# Recognizing the calponin-homology domain of MICAL3

The binding site on the calponin-homology domain of human MICAL3 mixes exposed nonpolar side chains with charges of both signs. A partner must cover such a surface while paying for the water it strips from polar groups.

Target sequence: VARSSKLLGWCQRQTDGYAGVNVTDLTMSWKSGLALCAIIHRYRPDLIDFDSLDEQNVEKNNQLAFDIAEKELGISPIMTGKEMASVGEPDKLSMVMYLTQFYEMFK

Starting minibinder, 78 residues: QKILELFVQIIKLLKQMEKADDEEYRRKMGEVMPLLQQLLPALEADAADPGSDEDMQEFYAEMFDDIQERIERLAASR

The predicted pose of the binder on its target:
């Protein structure tokens, strides 16, 4: 997604100001789950206690974000928290499709 | 039919196919093909709609190219 520069820019703007979150790509920057939680928190601060999160809890953070997004926002998950914790680098196409659902919802 | 829902269903099937045996691979490909047949006219209709979001159109085009490339790589690895 060249194309992905527009999606990346949007993600950077939505996560600006969140401690521990520095979005520079659509793969590794999302591994800890904090960036996903930040986007959810930005639009629904009632759903996530962002300040309680620990970047080291990769599986837990991502699964929380996926579950909340599905339950509260109707955003279909593509990955699991276990998968995010086990891979070296998240699959780019999966991340782009997943994040595009947030863009479409909140743009 | 929402375009993003079709893309999500397709990528989920492709991920399953990466670790599938030959029988399951063929079964999943049979599920992917009808979704692609729905996706193409939906993309054409969206591209023709003057109210459609141009940024989303660019995302869709790239997602489609990437899906096609993924399918080609999976087929070649068999």
């Amino acid at each position: 997604v060249a194309r992905s520069s527009k999606l990346l820019g949007w993600c950077q703007r939505q996560t600006d100001g969140y401690a521990g979150v520095n979005v520079t790509d659509l793969t590794m920057s999302w591994k800890s789950g904090l960036a996903l939680c930040a986007i959810i928190h930005r639009y629904r601060p009632d759903l996530i206690d962002f300040d309680s999160l620990d970047e080291q809890n990769v599986e837990k953070n991502n699964q929380l974000a996926f579950d909340i997004a599905e339950k509260e926002l109707g955003i279909s998950p593509i990955m699991t928290g276990k998968e995010m914790a086990s891979v070296g680098e998240p699959d780019k196409l999966s991340m782009v499709m997943y994040l595009t659902q947030f863009y479409e919802m909140f743009k | 039919q929402k375009i993003l829902e079709l893309f999500v269903q397709i990528i989920k099937l492709l991920k399953q196919m990466e670790k599938a045996d030959d029988e399951e691979y063929r079964r999943k490909m049979g599920e992917v093909m009808p979704l692609l047949q729905q996706l193409l006219p939906a993309l054409e209709a969206d591209a023709a709609d003057p109210g459609s979001d141009e940024d989303m159109q660019e995302f869709y085009a790239e997602m489609f190219d990437d899906i096609q490339e993924r399918i080609e790589r999976l087929a070649a690895s068999r």

At the start, binder helix 1 lay against target Ile78, Leu93 and Met97, while helix 3 stretched from target Lys6 and Tyr103 to Asp91. All structures and binding effects here were computed, and none was tested by experiment. Each variant was compared with the baseline, the best design up to that point.

## 1. Glu31→Gln

Glu31→Gln, in binder helix 2, was predicted to stabilize the complex slightly and entered the baseline. Neither side chain made lasting contact with the target. Elsewhere, binder Asp66 gained a salt bridge to target Arg3 and binder Lys12 lost a hydrogen bond to target Ser76, but no direct contact explained the gain.

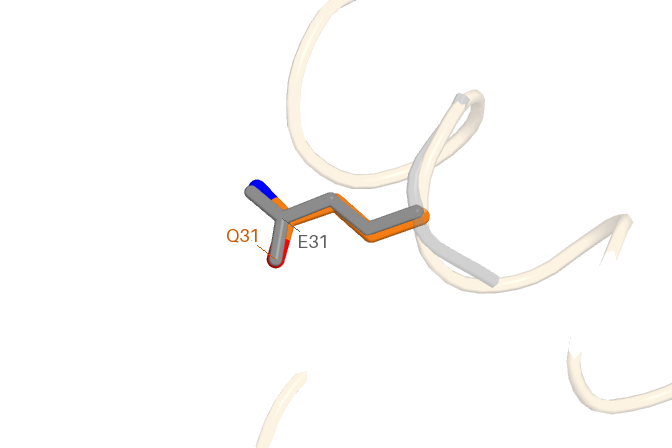
Glu31→Gln, with the old side chain gray and the new one orange; target residues, blue in close-ups, are too distant to appear. Each close-up shows one of several predicted models, with close polar atoms joined by dashes; the discussion ignores those that don't recur across predictions.

## 2. Glu58→Trp, Met63→Tyr, Asp65→Glu, Ile67→Val

Together, these helix 3 edits were predicted to destabilize the complex, and they were dropped. Trp58 gave up the salt bridge to target Lys6 and settled against Arg3. Tyr63 kept methionine's packing and added a hydrogen bond to target Thr100, while Val67 no longer reached target Met97 and Glu65 had no steady partner. The lost charge pair and packing may have outweighed the gains.

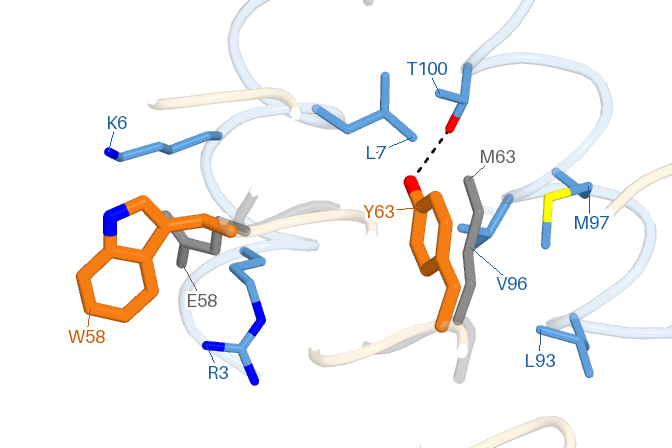
Met63→Tyr and Glu58→Trp with target Arg3, Lys6, Met97 and Thr100.

## 3. Met56→Arg

A large destabilization was predicted for Met56→Arg in helix 3, so methionine stayed. It had packed against target Thr100, Tyr103 and Glu104. Arginine kept only Glu104, forming a salt bridge but placing its positive charge near target Lys107. The new ion pair probably could not repay the lost packing and added repulsion.

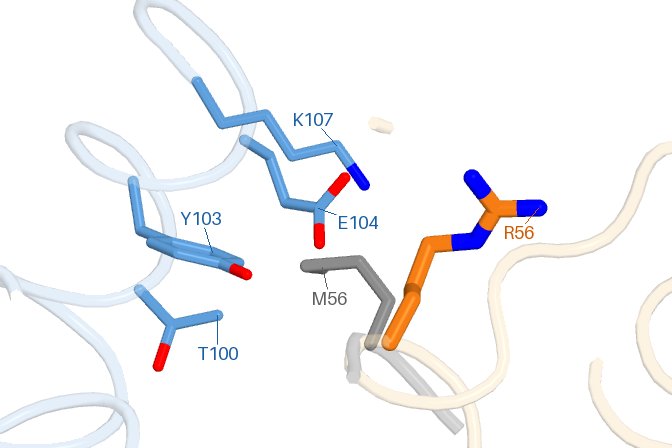
Met56→Arg with target Thr100, Tyr103, Glu104 and Lys107.

## 4. Val8→Trp

Val8→Trp, in helix 1, was predicted to destabilize the complex greatly and was discarded. Valine had touched target Ile78, and tryptophan also reached Met97 and Gln101. However, binder Leu4 lost its packing against target Gln101 and Glu104, and binder Ile11 left Ile78. The bulky ring seemingly made its contacts at its neighbors' expense.

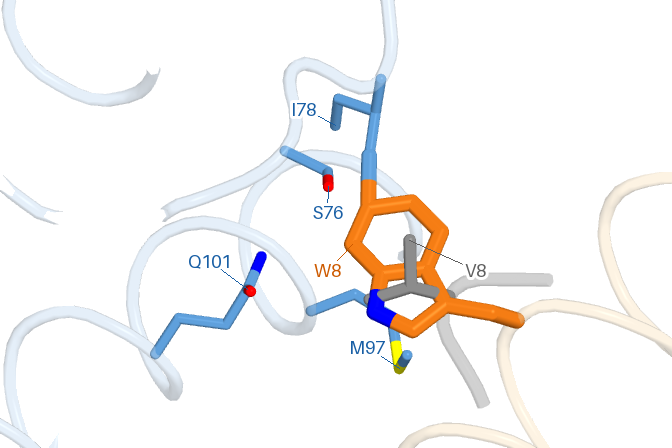
Val8→Trp with target Ser76, Ile78, Met97 and Gln101.

## 5. Phe59→Glu

Phe59→Glu, in helix 3, left predicted stability about the same, and the baseline stood. The ring had rested on target Lys6, Leu7, Thr100 and Tyr103, whereas glutamate hydrogen-bonded to the backbone of target Ser4. The contacts did not clearly explain why losing so much packing cost so little.

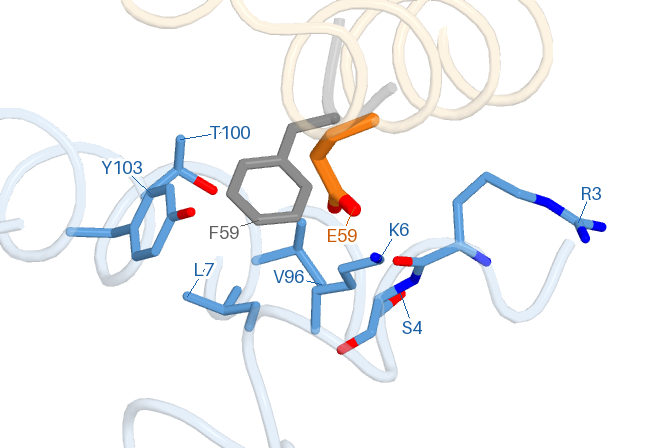
Phe59→Glu with target Ser4, Lys6, Leu7, Thr100 and Tyr103.

## 6. Asp66→Leu

The helix 3 edit Asp66→Leu was predicted to stabilize the complex and joined Gln31 in the baseline. Leucine gave up aspartate's salt bridge to target Arg3 but still packed against target Leu93. A hydrocarbon side chain probably suited that nonpolar neighbor better than a carboxylate, which is costly to remove from water.

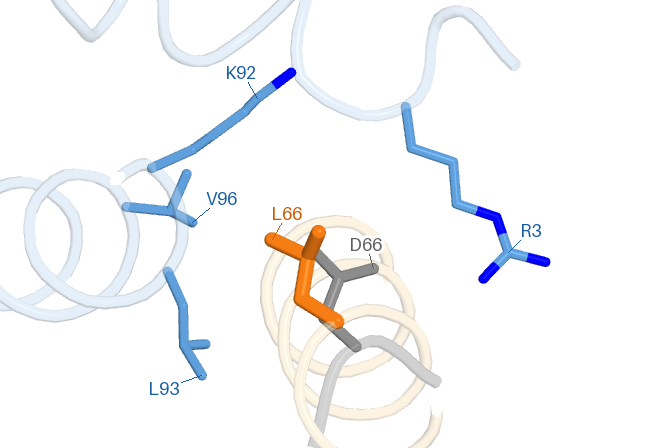
Asp66→Leu with target Arg3, Lys92, Leu93 and Val96.

## 7. Phe59→Val

Little change in stability was predicted for Phe59→Val, which was not adopted. The smaller side chain held on to target Thr100 and Tyr103 but lost Lys6 and Leu7. Binder Asp55 now packed against target Lys6, perhaps compensating in part.

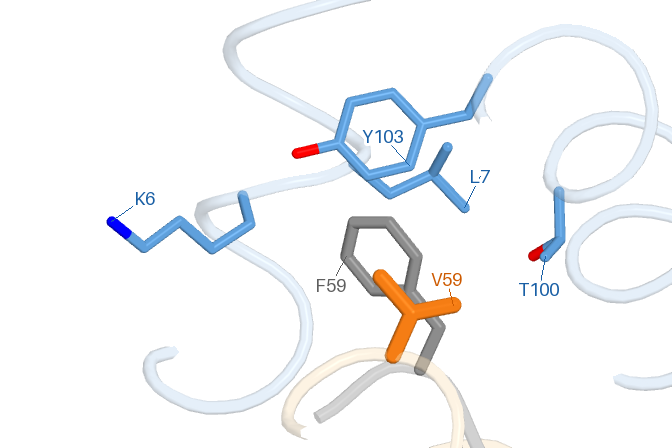
Phe59→Val with target Lys6, Leu7, Thr100 and Tyr103.

## 8. Ile11→Thr, Glu58→Ala, Met63→Leu, Leu66→Phe

This combination was predicted to destabilize the complex and was set aside. In helix 1, Thr11 brought a polar group to isoleucine's nonpolar partners, target Leu93 and Met97. In helix 3, Ala58 lost the salt bridge to target Lys6, Leu63 kept methionine's contacts, and Phe66 extended to target Lys92 and Val96. The added polarity and missing charge were plausible costs, though neither was tested alone.

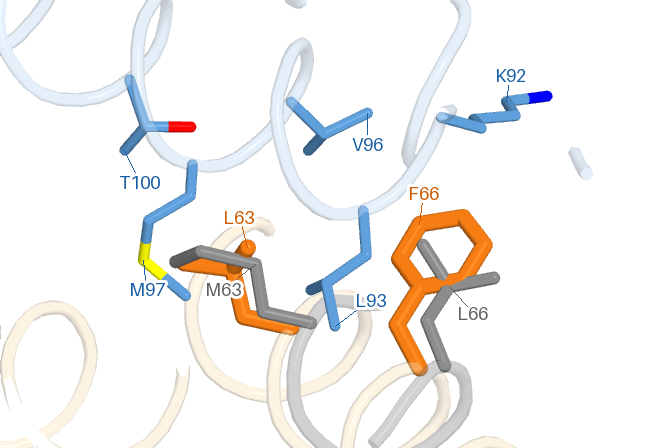
Met63→Leu and Leu66→Phe with target Lys92, Leu93, Val96, Met97 and Thr100.

## 9. Phe59→Met

With Phe59→Met, predicted stability was essentially unchanged, and phenylalanine remained. Methionine preserved the packing against target Leu7, Thr100 and Tyr103, losing only Lys6. A flexible nonpolar chain could apparently stand in for the aromatic ring.

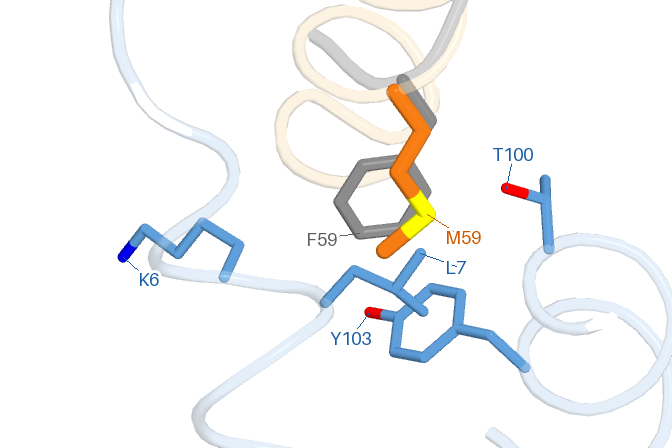
Phe59→Met with target Lys6, Leu7, Thr100 and Tyr103.

## 10. Arg70→Thr

Arg70→Thr, late in helix 3, was predicted to destabilize the complex and was not kept. Arginine had formed a salt bridge with target Asp91, while the short, neutral threonine only grazed target Leu93. Losing that charge pair was the likeliest cause.

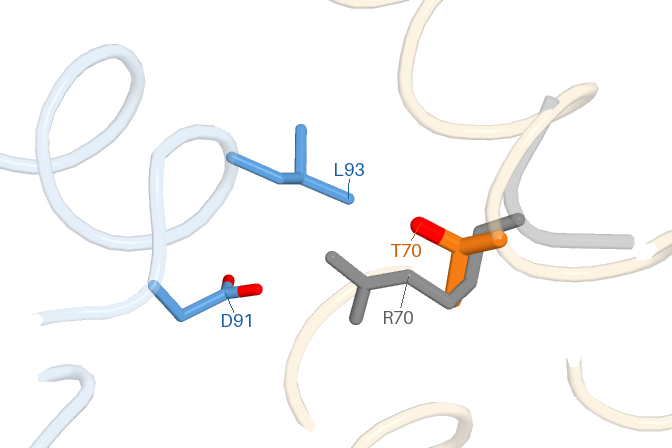
Arg70→Thr with target Asp91 and Leu93.

## 11. Val8→Ile, Lys15→Asn, Met56→Leu, Glu58→Gln

The prediction for these edits in helices 1 and 3 was a destabilized complex, so the baseline held. Asn15 and Gln58 lost the salt bridges to target Glu83 and Lys6, respectively. Of methionine's partners, Leu56 retained only target Tyr103, and Ile8 exchanged target Ile78 for Gln101. Both lost charge pairing and thinner packing may have contributed.

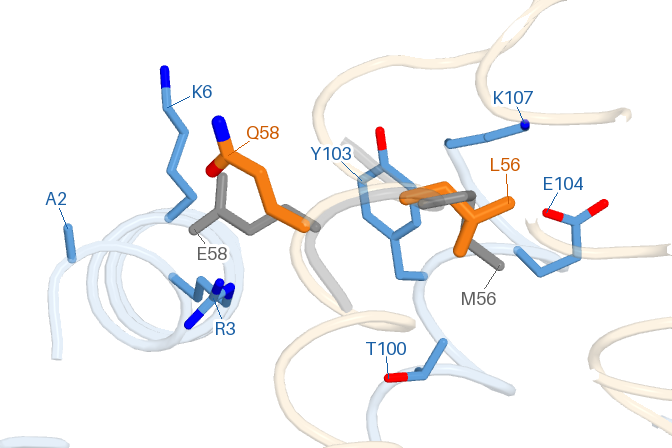
Met56→Leu and Glu58→Gln with target Arg3, Lys6, Thr100, Tyr103 and Glu104.

## 12. Leu40→Ile

Leu40→Ile, in helix 2, had no appreciable predicted effect and was not carried forward. Neither residue consistently touched the target, so this conservative exchange probably had little means of altering the interface.

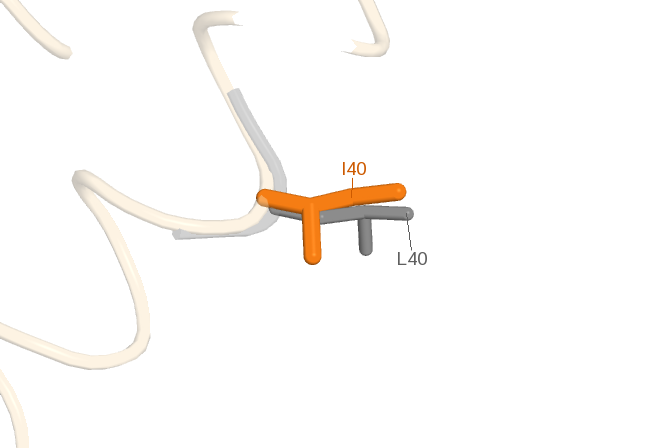
Leu40→Ile, with no target residue near enough to be drawn.

## 13. Val8→Ser, Phe59→Ile, Asp65→Glu, Ile67→Val

These edits left the complex about as stable in the prediction, and none was retained. In helix 1, Ser8 lost valine's packing against target Ile78 and Met97. In helix 3, Glu65 lacked aspartate's salt bridge to target Arg3, while Ile59 and Val67 kept their predecessors' partners. The binder also shifted on the target, bringing its Phe7 against target Gln101 and its Ile10 against target Met97, which may have offset the losses.

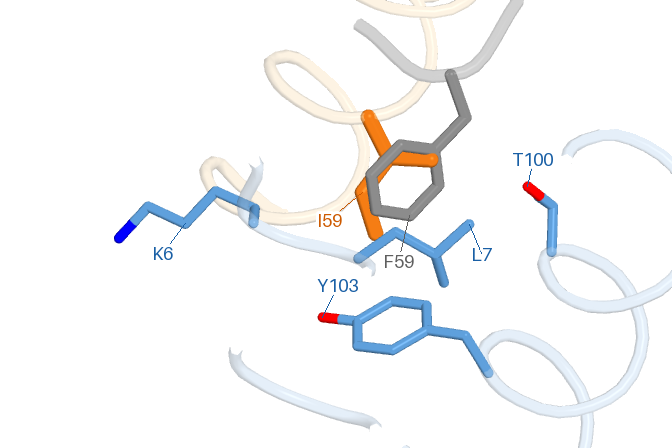
Phe59→Ile with target Lys6, Leu7, Thr100 and Tyr103.

## 14. Gln1→Asn, Glu62→Leu, Met63→Asn, Ile67→Val

As a group, these edits were predicted to stabilize the complex, and all entered the baseline. In helix 3, Leu62 still lay against target Arg3 and Ser4 and gained Val96, giving up a salt bridge to target Lys92 and a hydrogen bond to the Ser4 backbone. Asn63 packed less broadly than methionine but hydrogen-bonded to target Thr100 and the backbone of target Met97. Val67 merely brushed target Leu93, and the N-terminal Asn1 only skimmed target Glu104. Leucine may have taken over covering Val96 while asparagine satisfied nearby polar groups, but no single edit could be credited.

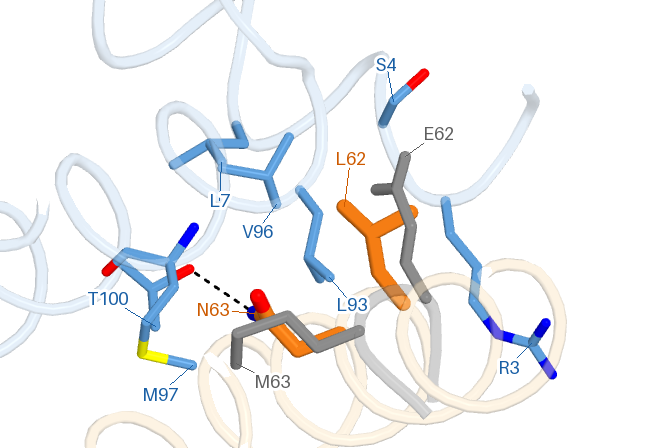
Glu62→Leu and Met63→Asn with target Arg3, Ser4, Val96, Met97 and Thr100.

## 15. Leu66→Asn

Leu66→Asn, in helix 3, was predicted to destabilize the complex, so leucine stayed. In this baseline it covered target Leu93 and Val96, whereas asparagine reached only Leu93. Like the earlier comparison with aspartate, this suggested that a small polar group was a poor match for the patch.

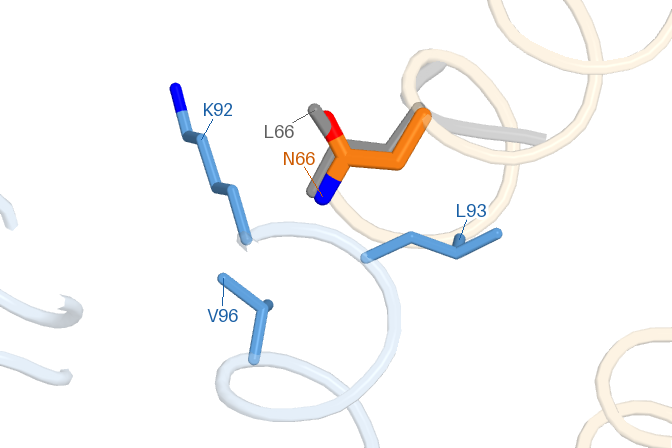
Leu66→Asn with target Lys92, Leu93 and Val96.

## What the target asks of a binder

Variant 14 was the best overall, with a complex predicted to be far more stable than the starting one. It carried Gln1→Asn, Glu31→Gln, Glu62→Leu, Met63→Asn, Asp66→Leu and Ile67→Val.

Final sequence: NKILELFVQIIKLLKQMEKADDEEYRRKMGQVMPLLQQLLPALEADAADPGSDEDMQEFYALNFDLVQERIERLAASR

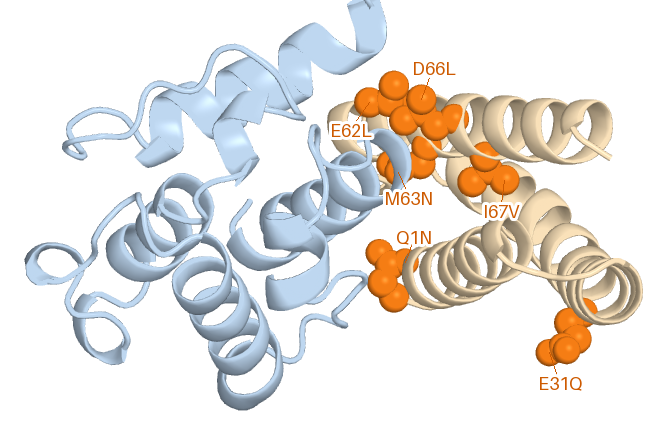
The final complex, with the target pale blue, the binder pale orange and side chains that differ from the start as orange spheres.

The predictions favored moderately sized nonpolar side chains over target Leu93, Val96 and Met97. Binder Leu66 was the clearest case, and Leu4, Phe7, Val8 and Ile11 covered the same region from helix 1. Binder Leu62 and the hydrogen-bonding Asn63 were favored as part of a group. Beside target Tyr103 and Glu104, methionine was the preferred residue at binder position 56.

Around this center, the predictions favored complementary charges, most directly binder Arg70 opposite target Asp91. Evidence for pairing binder Lys15 with target Glu83, and binder Glu58 with target Lys6, came only from combined edits. Binder position 59 tolerated very different side chains despite its broad packing. The substitutions to avoid, according to the models, were bulky tryptophan at position 8, arginine at 56 near target Lys107, a small polar residue at 66 and a short neutral one at 70.